Mutating an antibody Fv against a DUF1905 domain-containing protein

The target is a DUF1905 domain-containing protein from Alphaproteobacteria: MPHAEITFSTRILRKQDDLPRYVVVKPAHVPGRNSAFPAEVTLNGIGPFERNIRPWGKGSDVFFFNLTAAQCAKAGLKTNDTCQVTITPKG

The starting Fv, with heavy (H:) and light (L:) chains each numbered sequentially: VH: QVQLVQSGAEVKKPGASVKVSCKASGYTSTNHAIHWVRQAPGQGLEWMGRIIPGSGDTKYAPRLQDRVTMTRDTSTSTVYMELSSLRSEDTAVYYCARLTNDINEKHYWGQGTTVTVSS VL: DVVMTQSPLSLPVTLGQPASISCKSSQSRLHSYGDIFVNWFQQRPGQSPRRLIYENSYRDSGVPDRFSGSGSGTDFTLKISRVEAEDVGVYYCMQMTQYPFTFGQGTRLEIK

Folding the sequences together gives this model.
């Protein structure tokens, strides 16, 4: 059980209006992770949603996961809003 | 009521260029991407790229990026797709479309513009 | 590029019977993808495409409830519970998660 539940606050990001929103997960929040892993995530307590938390790649050490418009709407979140994210790894 | 109305059919020779227009009506935002999708006879759909009308920002499919140019005229709510160095395999119906990932936003498709490339 | 692979490519169905269309996404070894979310489109003969399903499972406004979408990860399915004559056409899955956006090859649904 070295992969405990992780909670942090962050902004909901989006690169363009025809792309999904996403959340960046800093290395400090996923210690010991080098590859994608499955998790359940919540946004301001709304969820859980199943996601694969994936490395950003391209020389970056951060991870990320995408969000659907429906998940953001259910949580009352818009692009650039700050929310409390909870990640519960499944492996 | 949102509509995307495209220019009429075109017949072109290999090596020429074609420029197809797509005019939006009933639609006030220039921040929504307008996409171009083509369909060769009897074939599936191929995404060509998109333009953000307000900024003019573009993204092209890598297969076409050396031949495609998308532009806009915000005063007339019109976007354009120009494909150069035409080949017979560019024969297709060309659609403009408003495509989005947002739940409260509808997709809209133009009626299609047939471009025929023949020698 | 994310490759979307549909099966079957041709789907003859008896009127009133169910239909099921599969769509599978590829993964790139060079870059991580986020989770893929698929849209499903219907193209009736001679018409522009029309969205049926967005974000894997949500029906678009005005789409009959006999259409449903499901799936996650790399495997996605469109189901029609009882095929009607107006359902004849070609069905496409599409990912809009990462550029370039990509469609499946299409599934032609015909009434036997």
């Amino acid at each position: 059980m070295p992969h405990a539940e992780i909670t942090f606050s962050t902004r909901i990001l989006r690169k363009q209006d025809d792309l999904p929103r996403y959340v960046v997960v800093k290395p400090a929040h996923v210690p010991g992770r080098n590859s994608a892993f499955p998790a359940e995530v919540t946004l301001n307590g709304i969820g859980p949603f199943e996601r694969n938390i994936r490395p950003w790649g391209k020389g970056s050490d951060v991870f990320f996961f995408n969000l659907t418009a429906a998940q953001c709407a259910k949580a009352g979140l818009k692009t650039n809003d700050t929310c409390q994210v909870t990640i519960t790894p499944k492996g | 009521q949102v509509q995307l109305v495209q220019s009429g059919a075109e017949v072109k020779k290999p090596g020429a260029s074609v420029k197809v227009s797509c005019k939006a009506s009933g639609y006030t935002s220039t921040n929504h991407a307008i996409h171009w999708v083509r369909q060769a006879p009897g074939q599936g759909l191929e995404w060509m790229g998109r333009i953000i009308p307000g900024s003019g920002d573009t993204k092209y499919a890598p297969r076409l990026q050396d031949r495609v140019t998308m532009t806009r005229d915000t005063s007339t709510s019109t976007v354009y797709m120009e494909l150069s160095s035409l080949r017979s395999e560019d024969t297709a119906v060309y659609y403009c479309a408003r495509l989005t990932n947002d739940i409260n936003e509808k997709h809209y498709w133009g009626q299609g513009t047939t471009v025929t490339v023949s020698s | 590029d994310v490759v979307m692979t549909q099966s079957p490519l041709s789907l003859p169905v008896t009127l009133g019977q169910p239909a099921s269309i599969s769509c599978k996404s590829s993964q790139s070894r060079l870059h991580s993808y986020g989770d893929i979310f698929v849209n499903w489109f219907q193209q009736r003969p001679g018409q522009s495409p029309r969205r049926l399903i967005y974000e894997n499972s949500y029906r678009d406004s005005g789409v009959p409830d006999r259409f449903s979408g499901s799936g996650s990860g790399t495997d996605f399915t469109l189901k029609i519970s009882r095929v009607e004559a107006e359902d004849v056409g070609v069905y496409y899955c599409m990912q809009m998660t990462q550029y370039p956006f990509t469609f499946g090859q299409g599934t032609r649904l015909e009434i036997k």

All structures and binding effects here are predicted by computation, and none has been measured.

The first mutant combines L:Ser32 to Arg and L:Tyr99 to Val. The serine grazes target Arg54 and Pro55, while the tyrosine hydrogen-bonds to target Asp18 and rests against it and Leu19. Computed binding goes down sharply, and no reliable pose emerges. Losing the tyrosine's contacts is a plausible cause, but the two mutations cannot be separated.

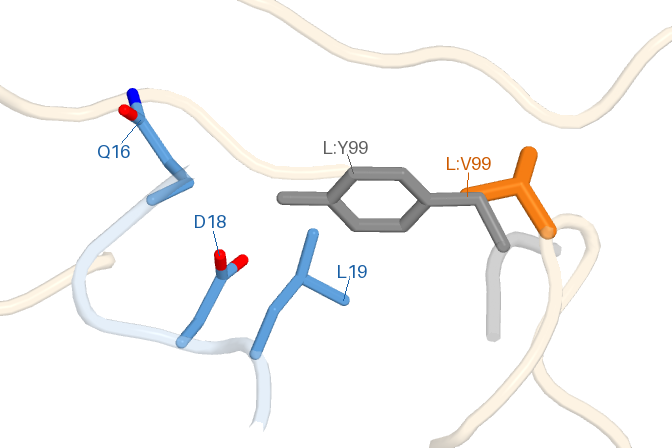
L:Tyr99 to Val overlaid on the baseline pose, with the old side chain gray, the new one orange, and target Gln16, Asp18 and Leu19 blue. The close-ups each come from a single predicted structure, whose polar contacts are dashed; a bond that most other predictions lack is treated as absent in the text.

L:Phe37 to Tyr alters a ring nestled against target Arg51, Asn66, Leu67 and Thr68. Computed binding goes down a long way, leaving the pose uncertain. The site may have no room or partner for the added hydroxyl.

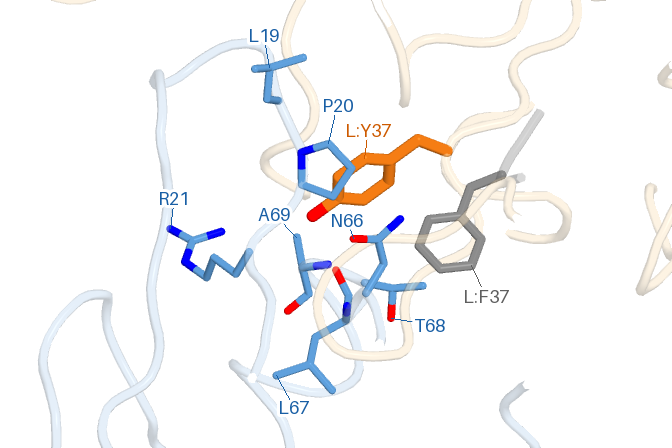
L:Phe37 to Tyr overlaid near target Pro20, Asn66, Leu67 and Thr68.

Next come H:Thr100 to Ile and H:Asp102 to Glu. The threonine brushes target Asp17, and the aspartate forms salt bridges with target Arg14 and Arg21. The pair sends computed binding far down, with no dependable structure. Glutamate's extra length might misplace the charge, though either mutation could contribute.

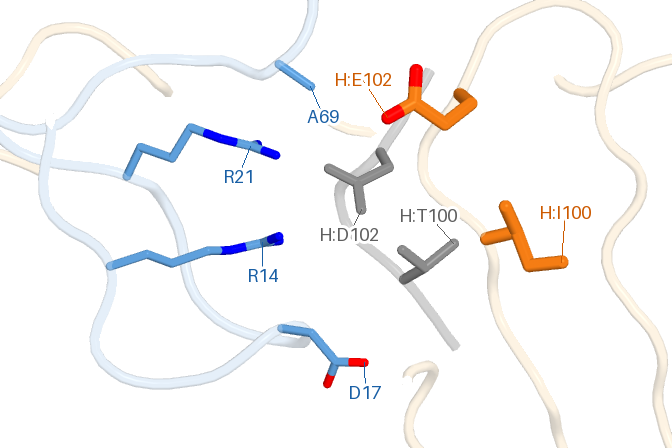
H:Thr100 to Ile and H:Asp102 to Glu overlaid near target Arg14, Asp17 and Arg21.

L:Gln98 to Trp replaces a CDR-L3 residue in faint contact with target Leu19. Computed binding goes up, and this mutant replaces the starting Fv as the baseline. The tryptophan makes no consistent target contact in this model, so the contacts do not explain the gain.

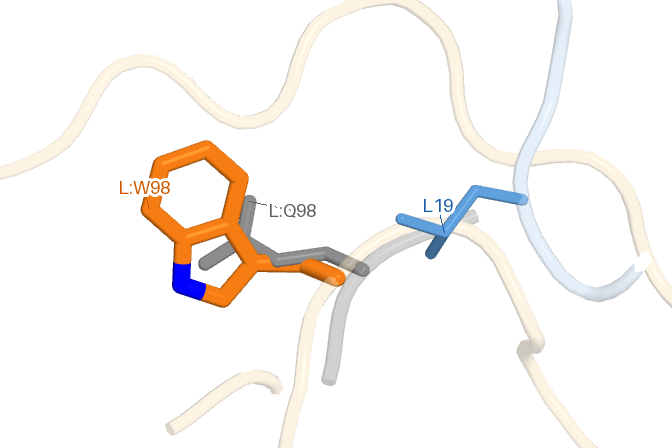
L:Gln98 to Trp beside target Leu19.

L:Ser32 to Val changes a CDR-L1 residue that now skims target Arg54, Pro55, Trp56 and Phe64. Computed binding is about level, so serine stays. Valine hydrogen-bonds to Arg54 through its backbone, which needs no particular side chain and may explain the indifference.

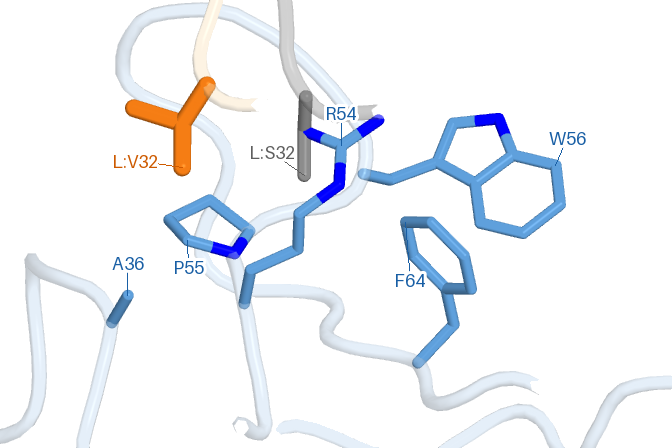
L:Ser32 to Val near target Arg54, Pro55, Trp56 and Phe64.

H:Thr100 to Ala is paired with L:Arg29 to Trp. The old residues only brush target Asp17 and Lys58, respectively. Computed binding goes down steeply, and the complex cannot be placed with confidence. Such marginal contacts hardly account for that; one or both residues may help shape their loops.

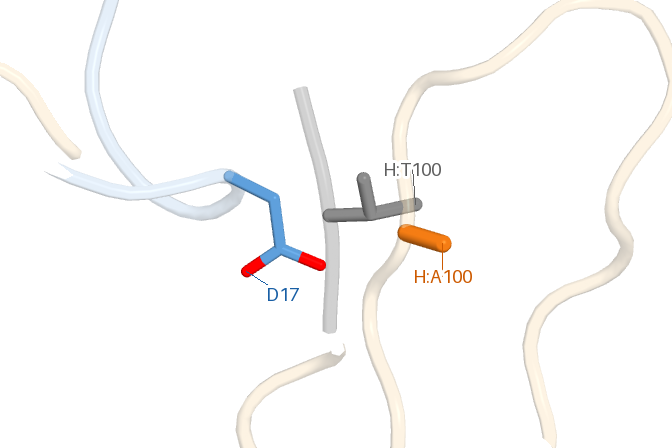
H:Thr100 to Ala overlaid beside target Asp17.

Another mutant takes H:Thr100 to Arg, next to target Asp17, and L:Glu55 to Asn. The CDR-L2 glutamate lies against target Thr68 and Ala69 and hydrogen-bonds to the backbone of Ala69 and Ala70. Computed binding goes down heavily, without a trustworthy pose. Asparagine may be too short to reach that backbone, or arginine too bulky for its site.

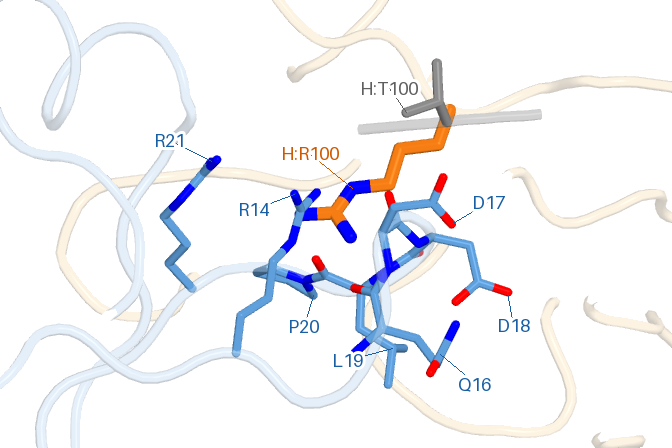
H:Thr100 to Arg overlaid near target Arg14, Asp17, Asp18 and Arg21.

H:Asp102 to Tyr swaps the CDR-H3 partner of target Arg14 and Arg21 for a neutral ring. Computed binding goes far down, and no clear pose remains. The likely reason is that both arginines lose their countercharge.

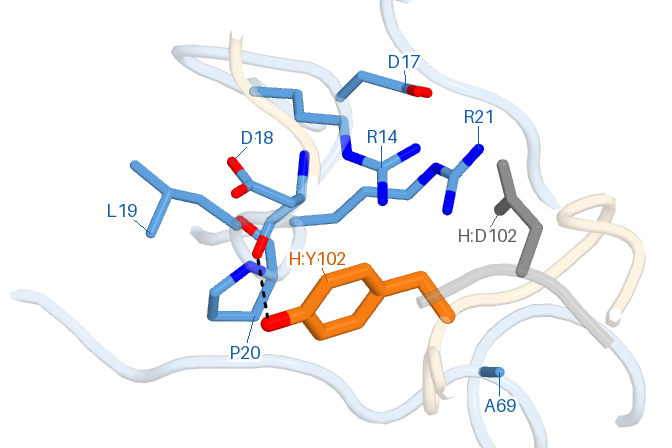
H:Asp102 to Tyr near target Arg14 and Arg21.

L:Phe101 to Asn changes a CDR-L3 ring that sits against target Asp18 and Leu19. Down goes computed binding, by a wide margin, with the new contacts unresolved. A small polar amide probably cannot replace the broad nonpolar surface offered to Leu19.

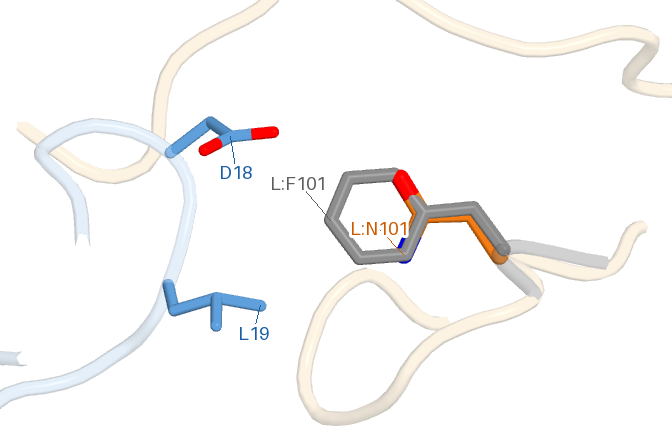
L:Phe101 to Asn beside target Asp18 and Leu19.

In CDR-H2, H:Arg50 to Gln replaces a residue salt-bridged to target Asp18. Computed binding goes down sharply, and the model finds no convincing arrangement. Glutamine is shorter and uncharged, so it presumably leaves the aspartate poorly compensated.

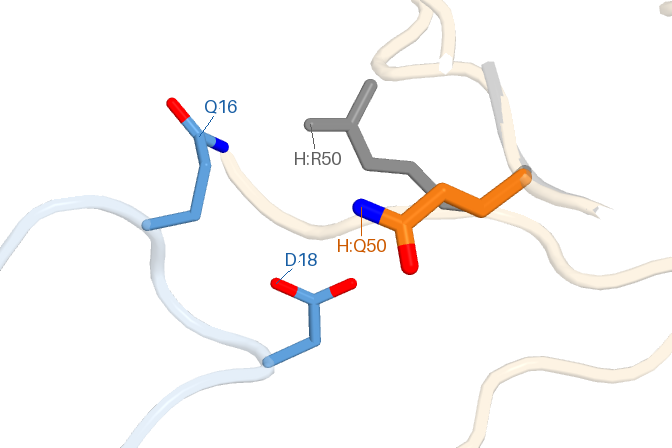
H:Arg50 to Gln overlaid near target Gln16 and Asp18.

L:Gly34 to Tyr adds a ring where CDR-L1 lightly touches target Arg54, Phe64 and Asn66. Computed binding goes down. The tyrosine meets target Asn52, and H:Asn31 and H:His32 pick up target Gln16 and Asp17, but L:Asp35 loses its backbone hydrogen bond to Asn66. Glycine may allow a loop shape worth more than the added contacts.

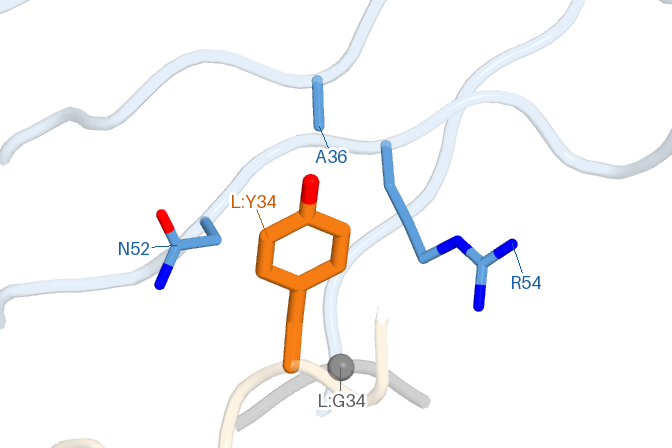
L:Gly34 to Tyr near target Ala36, Asn52 and Arg54, with the baseline overlaid on the new pose.

H:Asn101 to Lys changes a side chain that hydrogen-bonds to the backbone of target Asp18. This takes computed binding a long way down and gives no reliable pose. A longer, positive side chain may sit badly so near target Arg14.

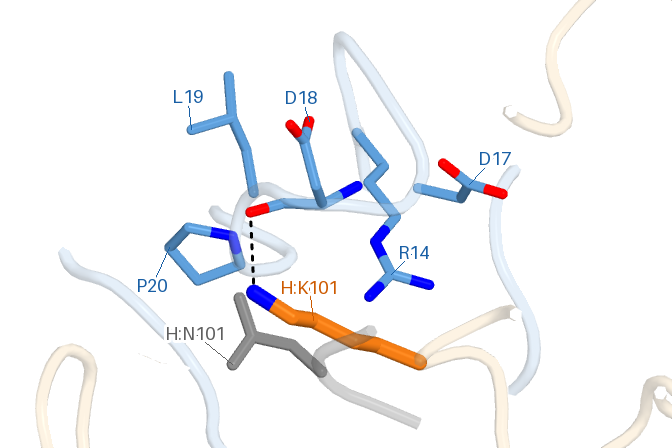
H:Asn101 to Lys near target Arg14, Asp17 and Asp18.

H:His35 to Arg arrives with L:Gly34 to Ala. The histidine touches and hydrogen-bonds to target Asp18, while the glycine skims target Arg54, Phe64 and Asn66. Together they bring computed binding down. Arginine forms a salt bridge with Asp18, alanine grazes Arg54, and neighbors gain contacts with target Asp17 and Ala36. However, H:Asn101 and L:Glu55 lose their hydrogen bonds to the target backbone at Asp18 and Ala70. Either larger side chain could be shifting the fit.

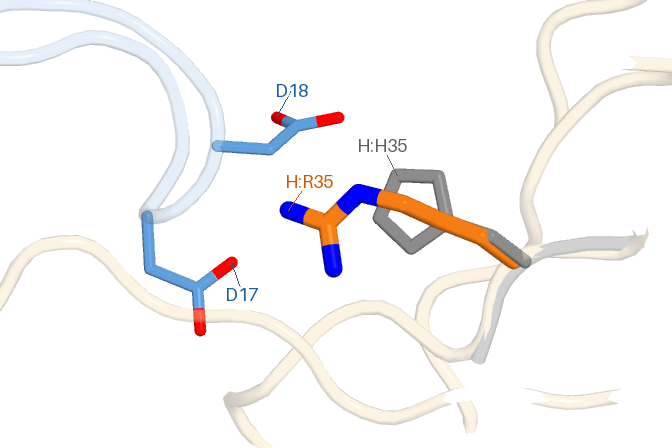
H:His35 to Arg beside target Asp17 and Asp18.

H:Asn31 to Gly and H:Thr100 to Asp both change residues in light contact with target Asp17, and the asparagine also brushes Gln16. Computed binding goes down greatly, with no settled pose. The new carboxylate may repel Asp17, or glycine may loosen CDR-H1.

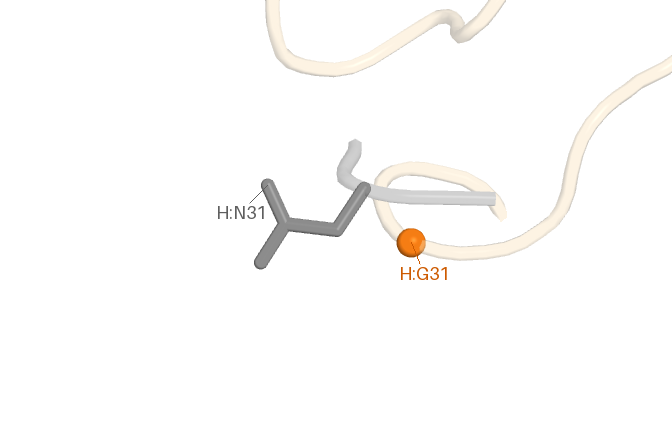
H:Asn31 to Gly, with no target residue close enough to draw.

H:Thr100 to Ile now comes with H:Ile103 to Val. The threonine grazes target Asp17, and the old isoleucine leans on target Ala69. Computed binding goes up, and both mutations join L:Trp98 in the baseline. H:Ile100 packs against Asp17, and H:Val103 covers both Ala69 and Ala70 on the target helix. Hydrogen bonds appear from the backbones of H:Asn31 and H:Asn101 to target Gln16 and Arg14, and from L:Tyr58 to target Thr68. Meanwhile H:Asn101 releases the Asp18 backbone, and L:Glu55 loses some of its hold on the helix. CDR-H3 seems to settle more snugly, though neither mutation can be credited alone. The same H:Ile100 fared badly alongside H:Glu102 earlier, so context matters.

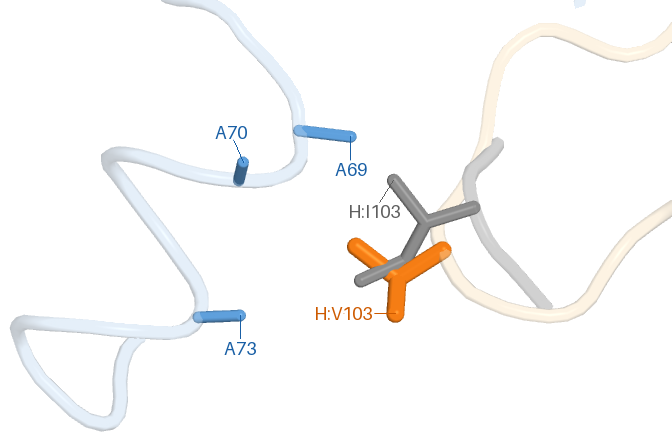
H:Ile103 to Val beside target Ala69, Ala70 and Ala73.

H:Asn101 to Gln and H:Asp102 to Glu each lengthen a side chain by one carbon. The asparagine's backbone bonds to target Arg14, and the aspartate pairs with Arg14 and Arg21. Computed binding goes down. Those contacts survive, glutamine adds bonds to the backbone of target Asp17 and Asp18, and L:Glu55 regains its helix contacts. But H:Ile100 comes off Asp17 and L:Tyr58 off target Thr68, suggesting a less favorable seating.

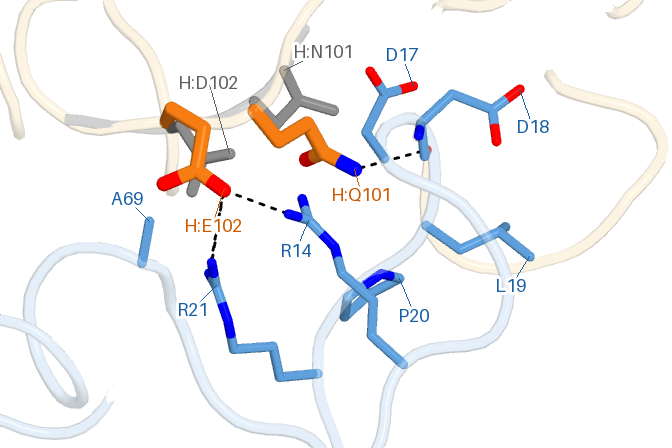
H:Asn101 to Gln and H:Asp102 to Glu near target Arg14, Asp17, Asp18 and Arg21.

H:Ile34 to Met changes a CDR-H1 residue with no consistent target contact. Computed binding holds roughly steady, and isoleucine is kept. Methionine also stays clear of the target, which probably explains the result, although nearby H:His32 gains contact with target Asp17.

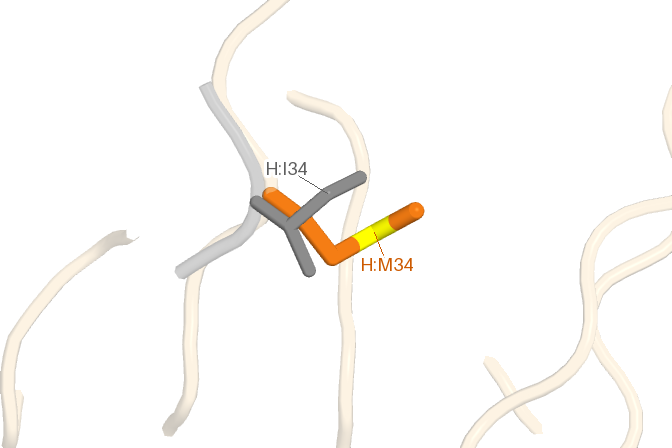
H:Ile34 to Met, with no target residue close enough to draw.

H:Asn101 to Gln is then tried alone, at the residue whose backbone bonds to target Arg14. Computed binding goes down. Glutamine keeps that bond and again adds those to the Asp17 and Asp18 backbone, while L:Tyr58 again loses its hydrogen bond to target Thr68. The glutamine thus carries a cost even without H:Glu102, perhaps because its extra length nudges the Fv away from Thr68.

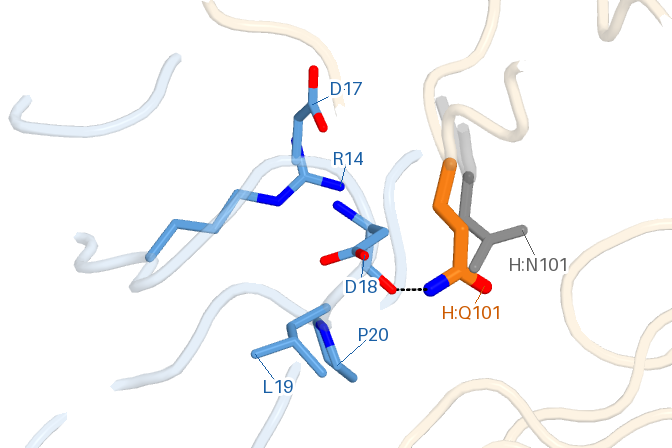
H:Asn101 to Gln near target Arg14, Asp17 and Asp18.

The best design overall carries L:Gln98 to Trp, H:Thr100 to Ile and H:Ile103 to Val. Its computed binding is far above that of the starting Fv, and its interface is confidently predicted. In this model L:Trp98 lies against target Arg54 and Phe64, a possible explanation for its earlier benefit.

Its sequence is: VH: QVQLVQSGAEVKKPGASVKVSCKASGYTSTNHAIHWVRQAPGQGLEWMGRIIPGSGDTKYAPRLQDRVTMTRDTSTSTVYMELSSLRSEDTAVYYCARLINDVNEKHYWGQGTTVTVSS VL: DVVMTQSPLSLPVTLGQPASISCKSSQSRLHSYGDIFVNWFQQRPGQSPRRLIYENSYRDSGVPDRFSGSGSGTDFTLKISRVEAEDVGVYYCMQMTWYPFTFGQGTRLEIK

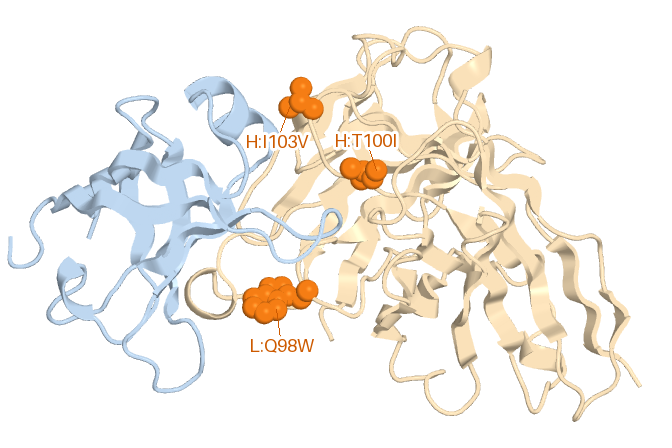
The whole final complex, with the target pale blue, the binder pale orange and the mutated side chains as orange spheres.

The predictions favor a binder that grips the target's Arg14 to Arg21 stretch with matched charges and aromatic rings. That means positive H:Arg50 and hydrogen-bonding H:His35 at Asp18, L:Tyr99 and L:Phe101 against Asp18 and Leu19, and an acid like H:Asp102 facing both arginines. Toward the target's Arg51 to Arg54 and Asn66 to Ala70 segments, they favor the plain ring of L:Phe37 and a flexible L:Gly34, with L:Asp35, L:Glu55 and L:Tyr58 supplying polar contacts.

The predicted gains come from nonpolar side chains around that core: L:Trp98, and H:Ile100 together with H:Val103. The models argue against neutralizing the salt bridges, replacing the core rings with small residues, adding a hydroxyl to L:Phe37, or enlarging L:Gly34 or H:Asn101, even where the larger residue makes new contacts.